# Editing a nanobody against a bacterial BrnT family toxin

Target, the BrnT family toxin: MADVIWTWDPHKADINRSKHGLSFETAVLIFRDPCLISDLDPHENEVRWRSLGMVMGVMLLVVHTEPVETLGSSAPVGRIISARKATRVERRAYHNE

Starting nanobody: QVQLQESGGGLVQAGGSLRLSCAASGFDFSSGIMGWYRQAPGKEREFVAAILEDGGTNYADSVKGRFTISRDNAKNTVYLQMNSLKPEDTAVYYCAALNVLDGIPEEYWGQGTQVTVSS

Folding the sequences together gives this model.
């Protein structure tokens, strides 16, 4: 399991919790899923991913930056941008349907 | 430090009901996910139900419509209401919690409570 240090803007975390009822602390849990799948999330200014993973049978879609080597850090650093529960279509994609 | 303690297991006749409780200490109920797994003799531990901090739930297909997970944040307790019990539901039921502690995902388990459903 690759080590990544996940960070986020506390203000964006509060907005996400208001919109989707989900903390970024909970969202990070999907990165323990060995079956996690990721697709590139187009963005003008940085490399972003949409990662689809499962935690206790609950499937989440998490938008985050690509982890990058950062001065002063022992591991690549990634940033959580948004998180929500997966849709029915996204669940089927995870299961190859 | 997180501690999870299950209660409410026992022997019940098929068609009956039980309510399991899981009291948590040291767990921040404002984030993370809690749920129930079960393990029958000679079988792998299987997912039963989960509940998110916002009250959203998920159930294994085998228990949908019969089991209900809920939480009481004031009591730091998660419940599993099990109705229309079948002999197939016989297992040790484990409470589980996942949260992030100091940036690290952590997994916590209770000691388990036996549920036995007689035909």
């Amino acid at each position: 399991m690759a080590d990544v240090i996940w960070t986020w803007d506390p203000h964006k975390a509060d907005i996400n919790r208001s919109k989707h009822g989900l903390s970024f602390e909970t969202a990070v849990l999907i990165f323990r899923d060995p079956c996690l799948i990721s697709d590139l999330d187009p963005h003008e200014n940085e490399v972003r991913w949409r990662s689809l993973g499962m935690v206790m049978g609950v499937m989440l879609l998490v938008v985050h930056t690509e982890p990058v080597e950062t001065l002063g850090s022992s591991a690549p650093v990634g940033r959580i941008i948004s998180a929500r529960k997966a849709t029915r279509v996204e669940r089927r994609a995870y299961h190859n349907e | 430090q997180v501690q999870l303690q299950e209660s409410g297991g026992g022997l019940v006749q098929a068609g009956g009901s039980l309510r399991l409780s899981c009291a948590a200490s040291g767990f921040d109920f404002s984030s993370g996910i809690m749920g129930w797994y079960r393990q029958a003799p000679g079988k792998e531990r299987e997912f039963v139900a989960a509940i998110l901090e916002d009250g959203g739930t998920n159930y294994a297909d085998s228990v949908k419509g019969r089991f209900t997970i809920s939480r009481d944040n004031a009591k730091n307790t998660v419940y599993l209401q099990m109705n229309s019990l079948k002999p197939e539901d016989t297992a040790v039921y484990y409470c589980a919690a996942l949260n992030v502690l100091d940036g690290i995902p952590e997994e916590y388990w209770g000691q388990g409570t036996q549920v036995t459903v007689s035909s």

The site combined a polar stretch around target G21, S23 and T26, a helix face bearing target L29 and R32, and a hydrophobic patch at target M56 and V58, beside K85. The binder's CDR2 spanned the polar stretch and target K85, CDR3 lay against the helix, and framework residues helped surround target M56.

All structures and outcomes were computed from modelled interfaces, not measured. Numbering is sequential along each chain, and residues are the binder's unless marked as the target's.

## 1. S31D/G32K

In silico, S31D/G32K left affinity about the same. In CDR1, D31 gained a salt bridge to target R17 and a backbone hydrogen bond to target S23, while K32 lost glycine's backbone bond to target T26. These may have cancelled out. The starting design remained the incumbent.

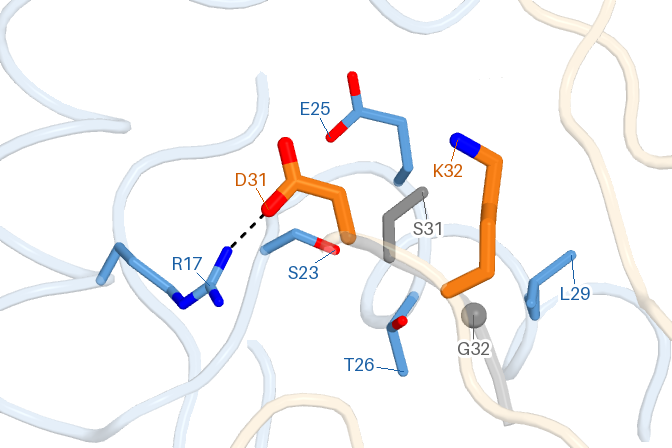
S31D/G32K, with old side chains gray, new ones orange, and target R17, S23 and T26 blue. Dashes in these pictures mark polar contacts in a single prediction; the text counts only contacts that most of the models share.

## 2. G56F/V100L

Per the model, G56F/V100L moved binding upward, and this variant became the incumbent. In CDR2, F56 laid a ring against target V58 and K85, where glycine had offered little. In CDR3, L100 kept target E25 and V28 but lost target L29. The added aromatic surface plausibly helped, though neither edit was tested alone.

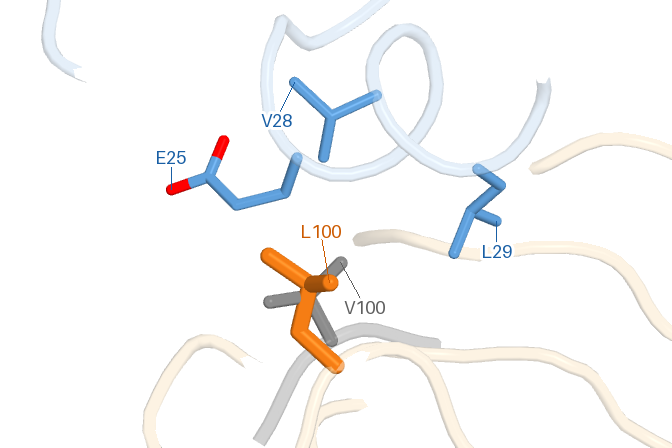
V100L beside target E25, V28 and L29.

## 3. S31F/L98G

Under S31F/L98G, predicted binding was essentially unaffected, and the incumbent stayed. F31 rested against target R17, while G98 gave up CDR3 packing against target L29 and R32. New contacts from L100 to target W8 and from G103 to the backbone of target W6 may have compensated.

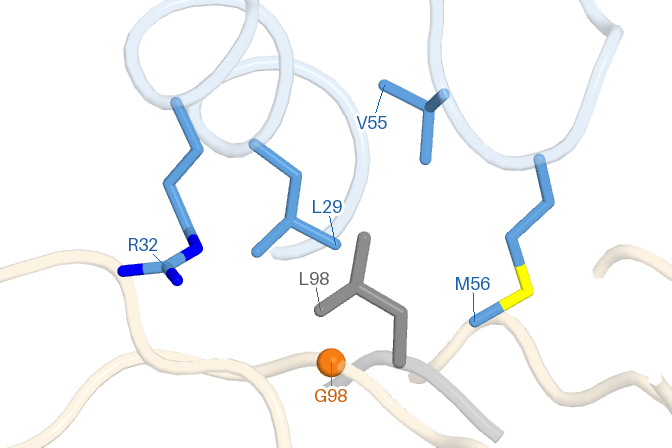
L98G with target L29, R32 and M56.

## 4. F56R/L98F

With F56R/L98F in place, the binder was predicted to fall far short of the incumbent. R56 hydrogen-bonded to the backbone of target H20 but brought positive charge beside target K85, whose salt bridge with D54 disappeared. F98 exchanged target R32 for target V55 and M56. Repulsion, extra bulk or both could have been responsible.

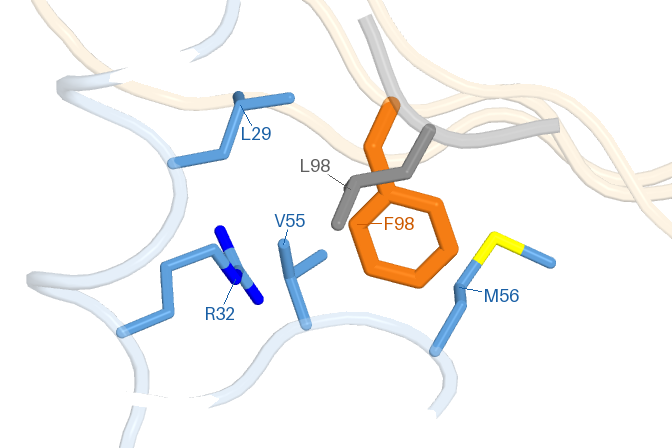
L98F among target L29, R32, V55 and M56.

## 5. G32E/L98I

With G32E/L98I applied, expected binding was greatly reduced. E32 lost the backbone hydrogen bond to target T26, I98 traded target R32 for target M56, and I33 left target V58. An acid near target E25 may have been unwelcome, but the contacts did not explain so large a drop.

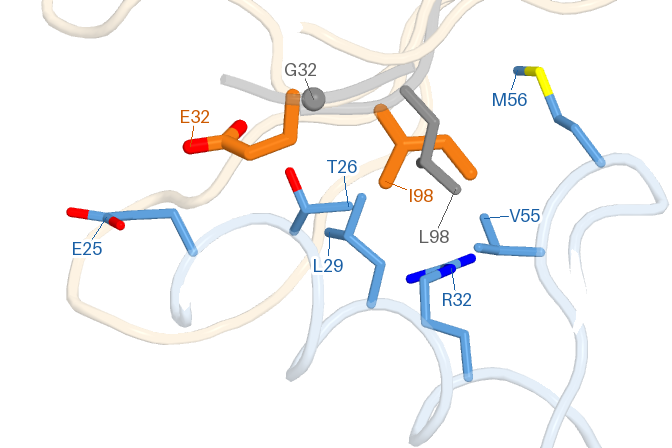
G32E/L98I with target E25, T26, L29 and M56.

## 6. L100F/E107P

In the modelled complex, the L100F/E107P variant bound far less favorably than the incumbent. F100 added contact with target W8, but P107, also in CDR3, replaced a salt bridge to target R32 with simple packing. The lost charge pair or proline's backbone constraint may have outweighed the extra surface.

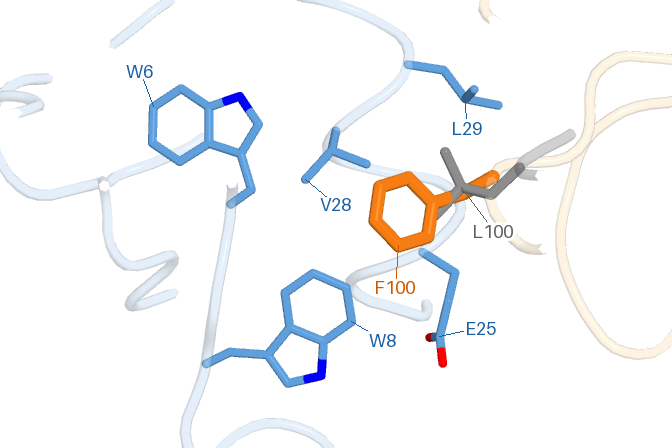
L100F near target W8, E25 and V28.

## 7. G35W/L98F/N99F

In silico, G35W/L98F/N99F lowered affinity sharply. G35 in CDR1 and N99 in CDR3 had only grazed target M56 and L29, respectively. The variant could not be placed reliably, so crowding by the large rings was only a guess.

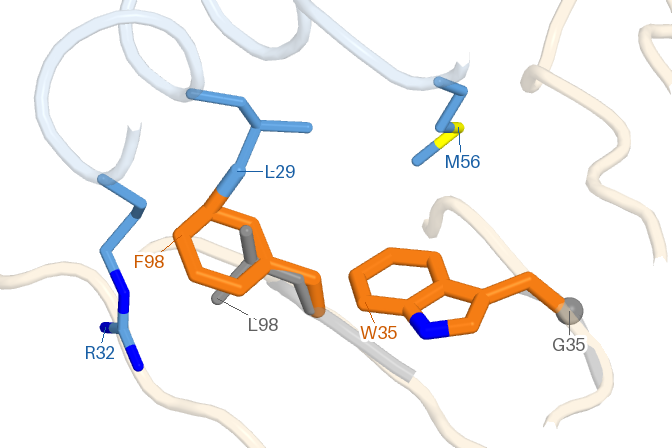
G35W/L98F near target L29, R32 and M56, with the old binder laid onto the new pose.

## 8. E53D/D54T/N99D

Per the model, E53D/D54T/N99D sent binding steeply downward. In CDR2, D53 still hydrogen-bonded to target S23 and T26 but sat near the like charge of target E25. T54 bonded to the backbone of target G21 while surrendering the salt bridge to target K85. D99 hardly met target L29, and G32 lost its bond to target T26. Poorer charge pairing was a plausible cause.

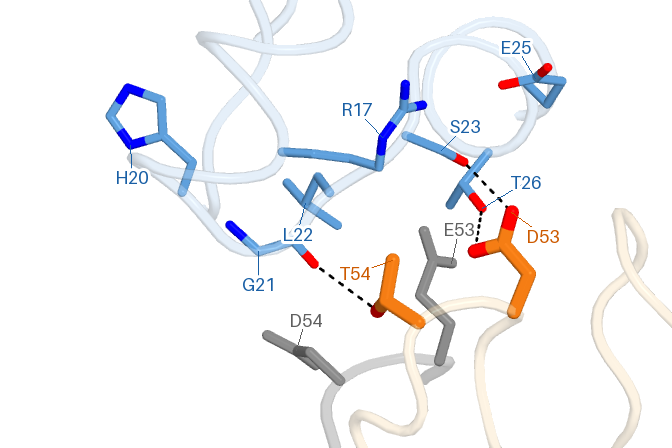
E53D/D54T with target G21, S23, E25 and T26.

## 9. E53D/N58D/L98I

Under E53D/N58D/L98I, predicted binding was worse. D53 kept its hydrogen bonds, while D58 in CDR2 exchanged a bond to the backbone of target G57 for a salt bridge to target R91. I98 and Y37 reached target M56, but I33, F47 and A50 lost it, perhaps loosening its hydrophobic enclosure.

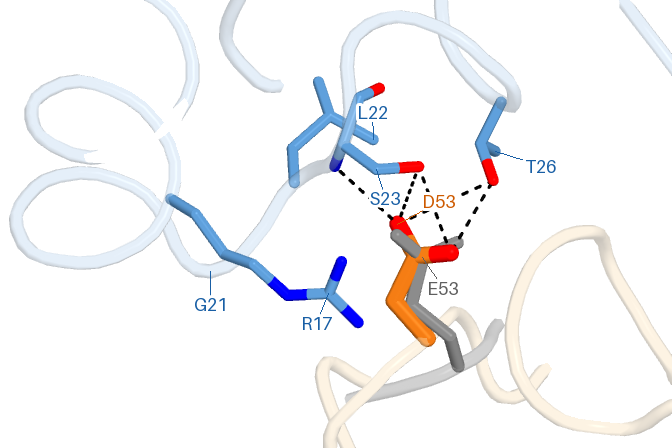
E53D beside target S23 and T26.

## 10. E53D/D54T/N58D

With E53D/D54T/N58D in place, the binder outperformed the incumbent in the predictions and replaced it. The pose shifted, with D53 still bonded to target S23 and T26. T54 nestled against target R17, G21, L22 and S23, and D58 took over the salt bridge to target K85.

Variant 8 shared E53D/D54T but had lost that bridge. This suggested that threonine suited position 54 provided another acid paired with the lysine, although the absence of N99D could also have mattered.

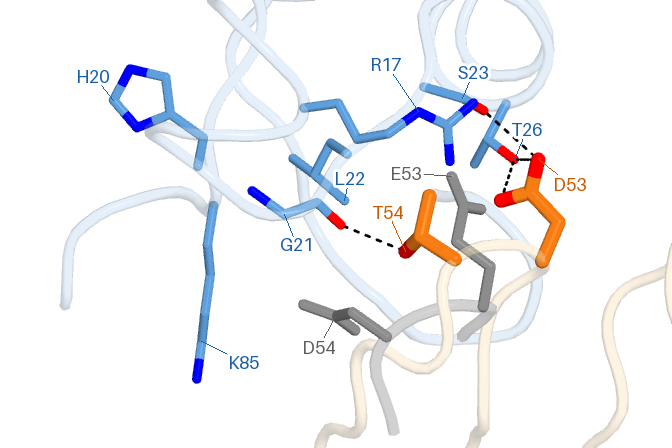
E53D/D54T with target R17, G21, S23, T26 and K85.

## 11. D53N/F56S/P105W

With D53N/F56S/P105W applied, expected binding was much reduced. N53 and S56 held no stable contacts, losing the hydrogen bonds and ring packing of their predecessors. The binder adopted a different pose, in which CDR3's W105 met target L22, T26, V58 and K85, whereas proline had covered target L29 and R32.

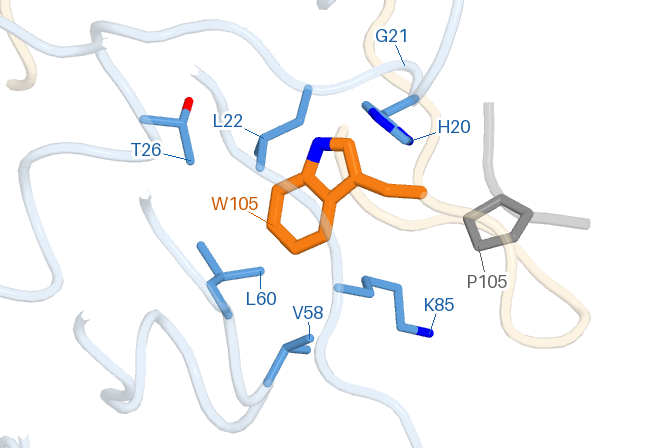
P105W near target L22, T26, V58 and K85, with the old binder laid onto the new pose.

## 12. I33V/L98I/E106P

In the modelled complex, the I33V/L98I/E106P variant bound about as favorably as the incumbent, which was retained. The smaller V33 in CDR1 kept target M56 but lost target T26, while I98 added target L29, possibly an even trade. Position 106 had no lasting contact before or after.

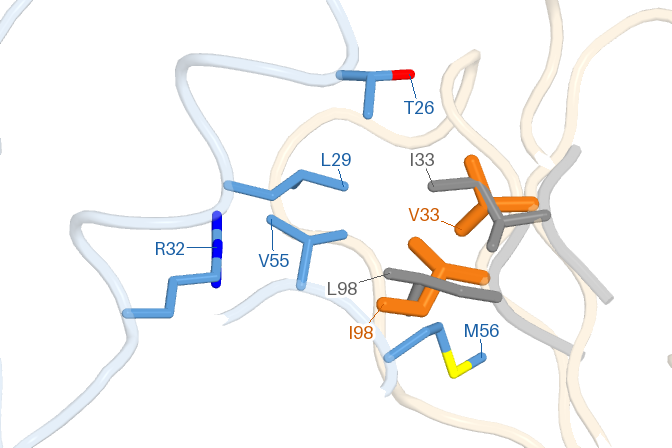
I33V/L98I with target T26, L29 and M56.

## 13. D58G/P105S/E107R

In silico, D58G/P105S/E107R lowered affinity. G58 forfeited the salt bridge to target K85, S105 lost proline's packing against target L29 and R32, and R107 only brushed target M56. Each edit removed contact, so none could be singled out.

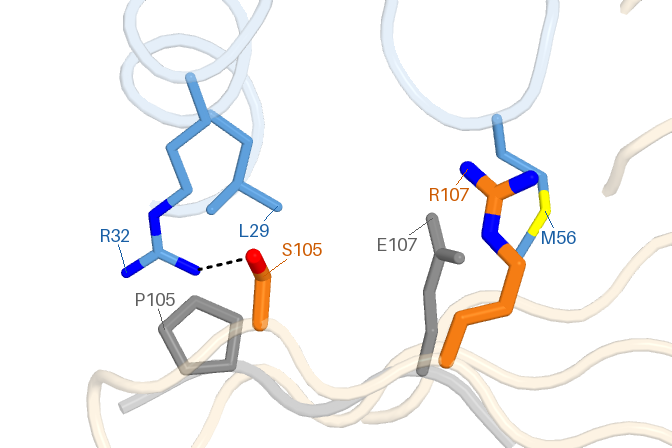
P105S/E107R near target L29, R32 and M56.

## 14. L98I/P105L

Per the model, binding after L98I/P105L moved far below the incumbent's. I98 added target V55, while L105 kept target R32 but lost target L29, and E107 left target M56. These modest changes hinted that proline's rigidity might matter for the shape of CDR3.

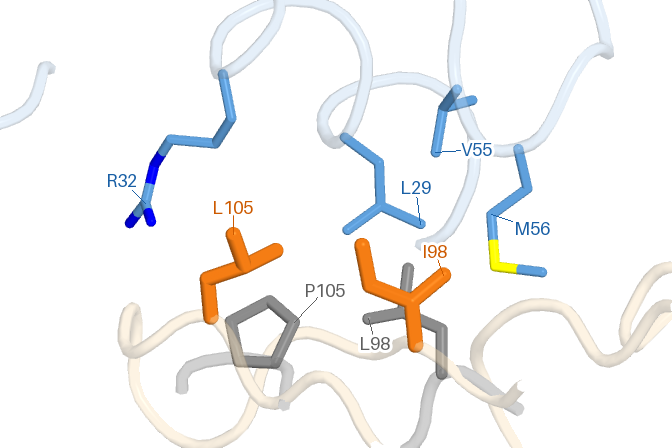
L98I/P105L with target L29, R32, V55 and M56.

## 15. L52Y/T54L

Under L52Y/T54L, predicted binding was far worse. In CDR2, L52 had lightly touched target L22, T26 and V58, and T54 had bonded to the backbone of target G21. No reliable pose emerged, so added bulk and the loss of threonine's hydroxyl remained only possible causes.

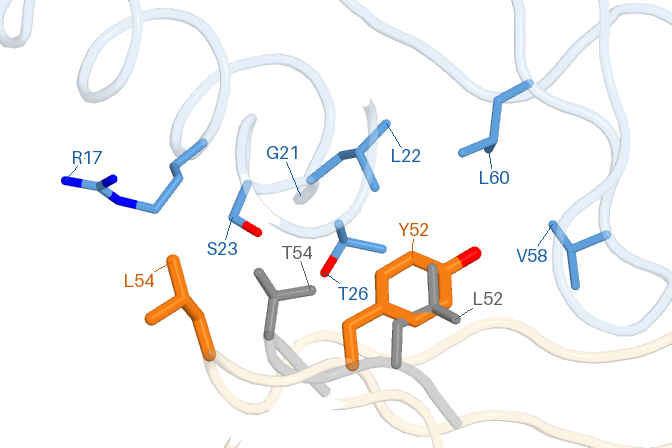
L52Y/T54L near target G21, L22, T26 and V58.

## 16. F56Y/P105L

With F56Y/P105L in place, the modelled binder underperformed the incumbent by a wide margin. Y56 still met target G21, L22 and K85, and L105 still met target L29 and R32, so the contacts offered no explanation. Sharing P105L with variant 14 made that edit a suspect without isolating it.

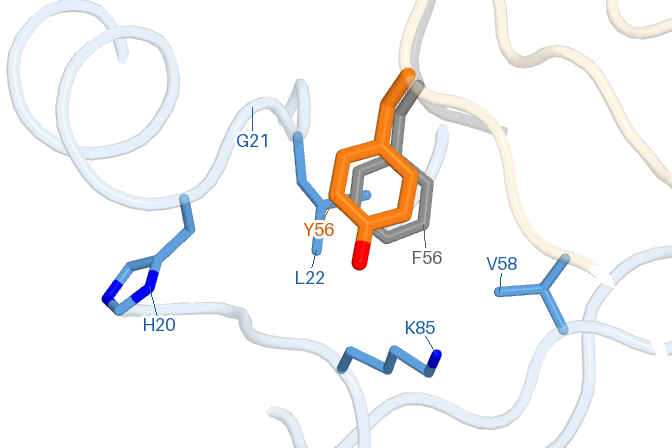
F56Y beside target G21, L22 and K85.

## 17. L98I/G103R

With L98I/G103R applied, expected binding was enhanced, and the variant became the incumbent. I98 touched both target L29 and M56, where leucine had reached only the methionine. A96 gained target M56 and L100 gained target E25, although P105 and E107 lost some packing. R103 in CDR3 made no persistent contact, yet an indirect role was possible, since earlier variants carrying L98I had not improved.

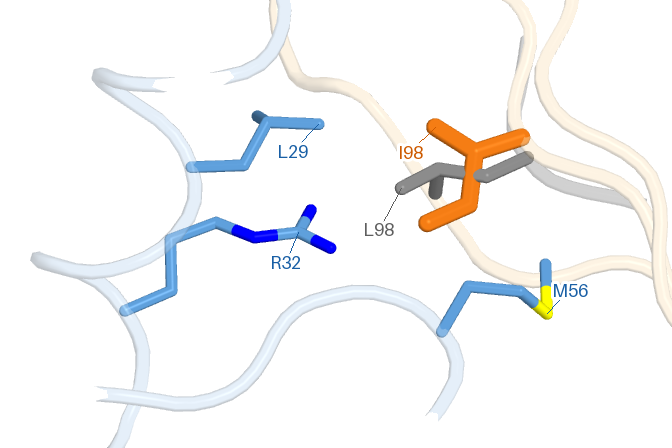
L98I with target L29, R32 and M56.

## Final design and what the target wants

The best design was variant 17, carrying E53D/D54T/G56F/N58D/L98I/V100L/G103R. It was predicted to bind far better than the start, with a confidently modelled interface.

Final sequence: QVQLQESGGGLVQAGGSLRLSCAASGFDFSSGIMGWYRQAPGKEREFVAAILDTGFTDYADSVKGRFTISRDNAKNTVYLQMNSLKPEDTAVYYCAAINLLDRIPEEYWGQGTQVTVSS

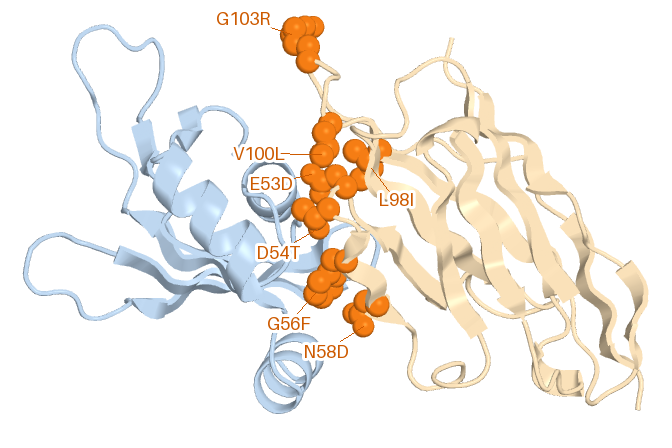
The final complex, with the target pale blue, the binder pale orange and side chains that differ from the start as orange spheres.

In CDR2, the predictions favored an acid at 53 to accept hydrogen bonds from target S23 and T26, a compact threonine at 54 against target G21, phenylalanine at 56 against target L22 and K85, and aspartate at 58 to pair with that lysine. The edits at 53, 54 and 58 helped as a set, while partial sets with other partners did not.

They also favored a hydrophobic enclosure for target M56, built from I33, Y37, F47, A96 and I98, with I98, L100 and P105 covering target L29. Although always tested alongside other edits, the changes they disfavored were leaving target K85 without an acidic partner, placing an aromatic ring at 98, enlarging 52 and 54 together, and replacing P105.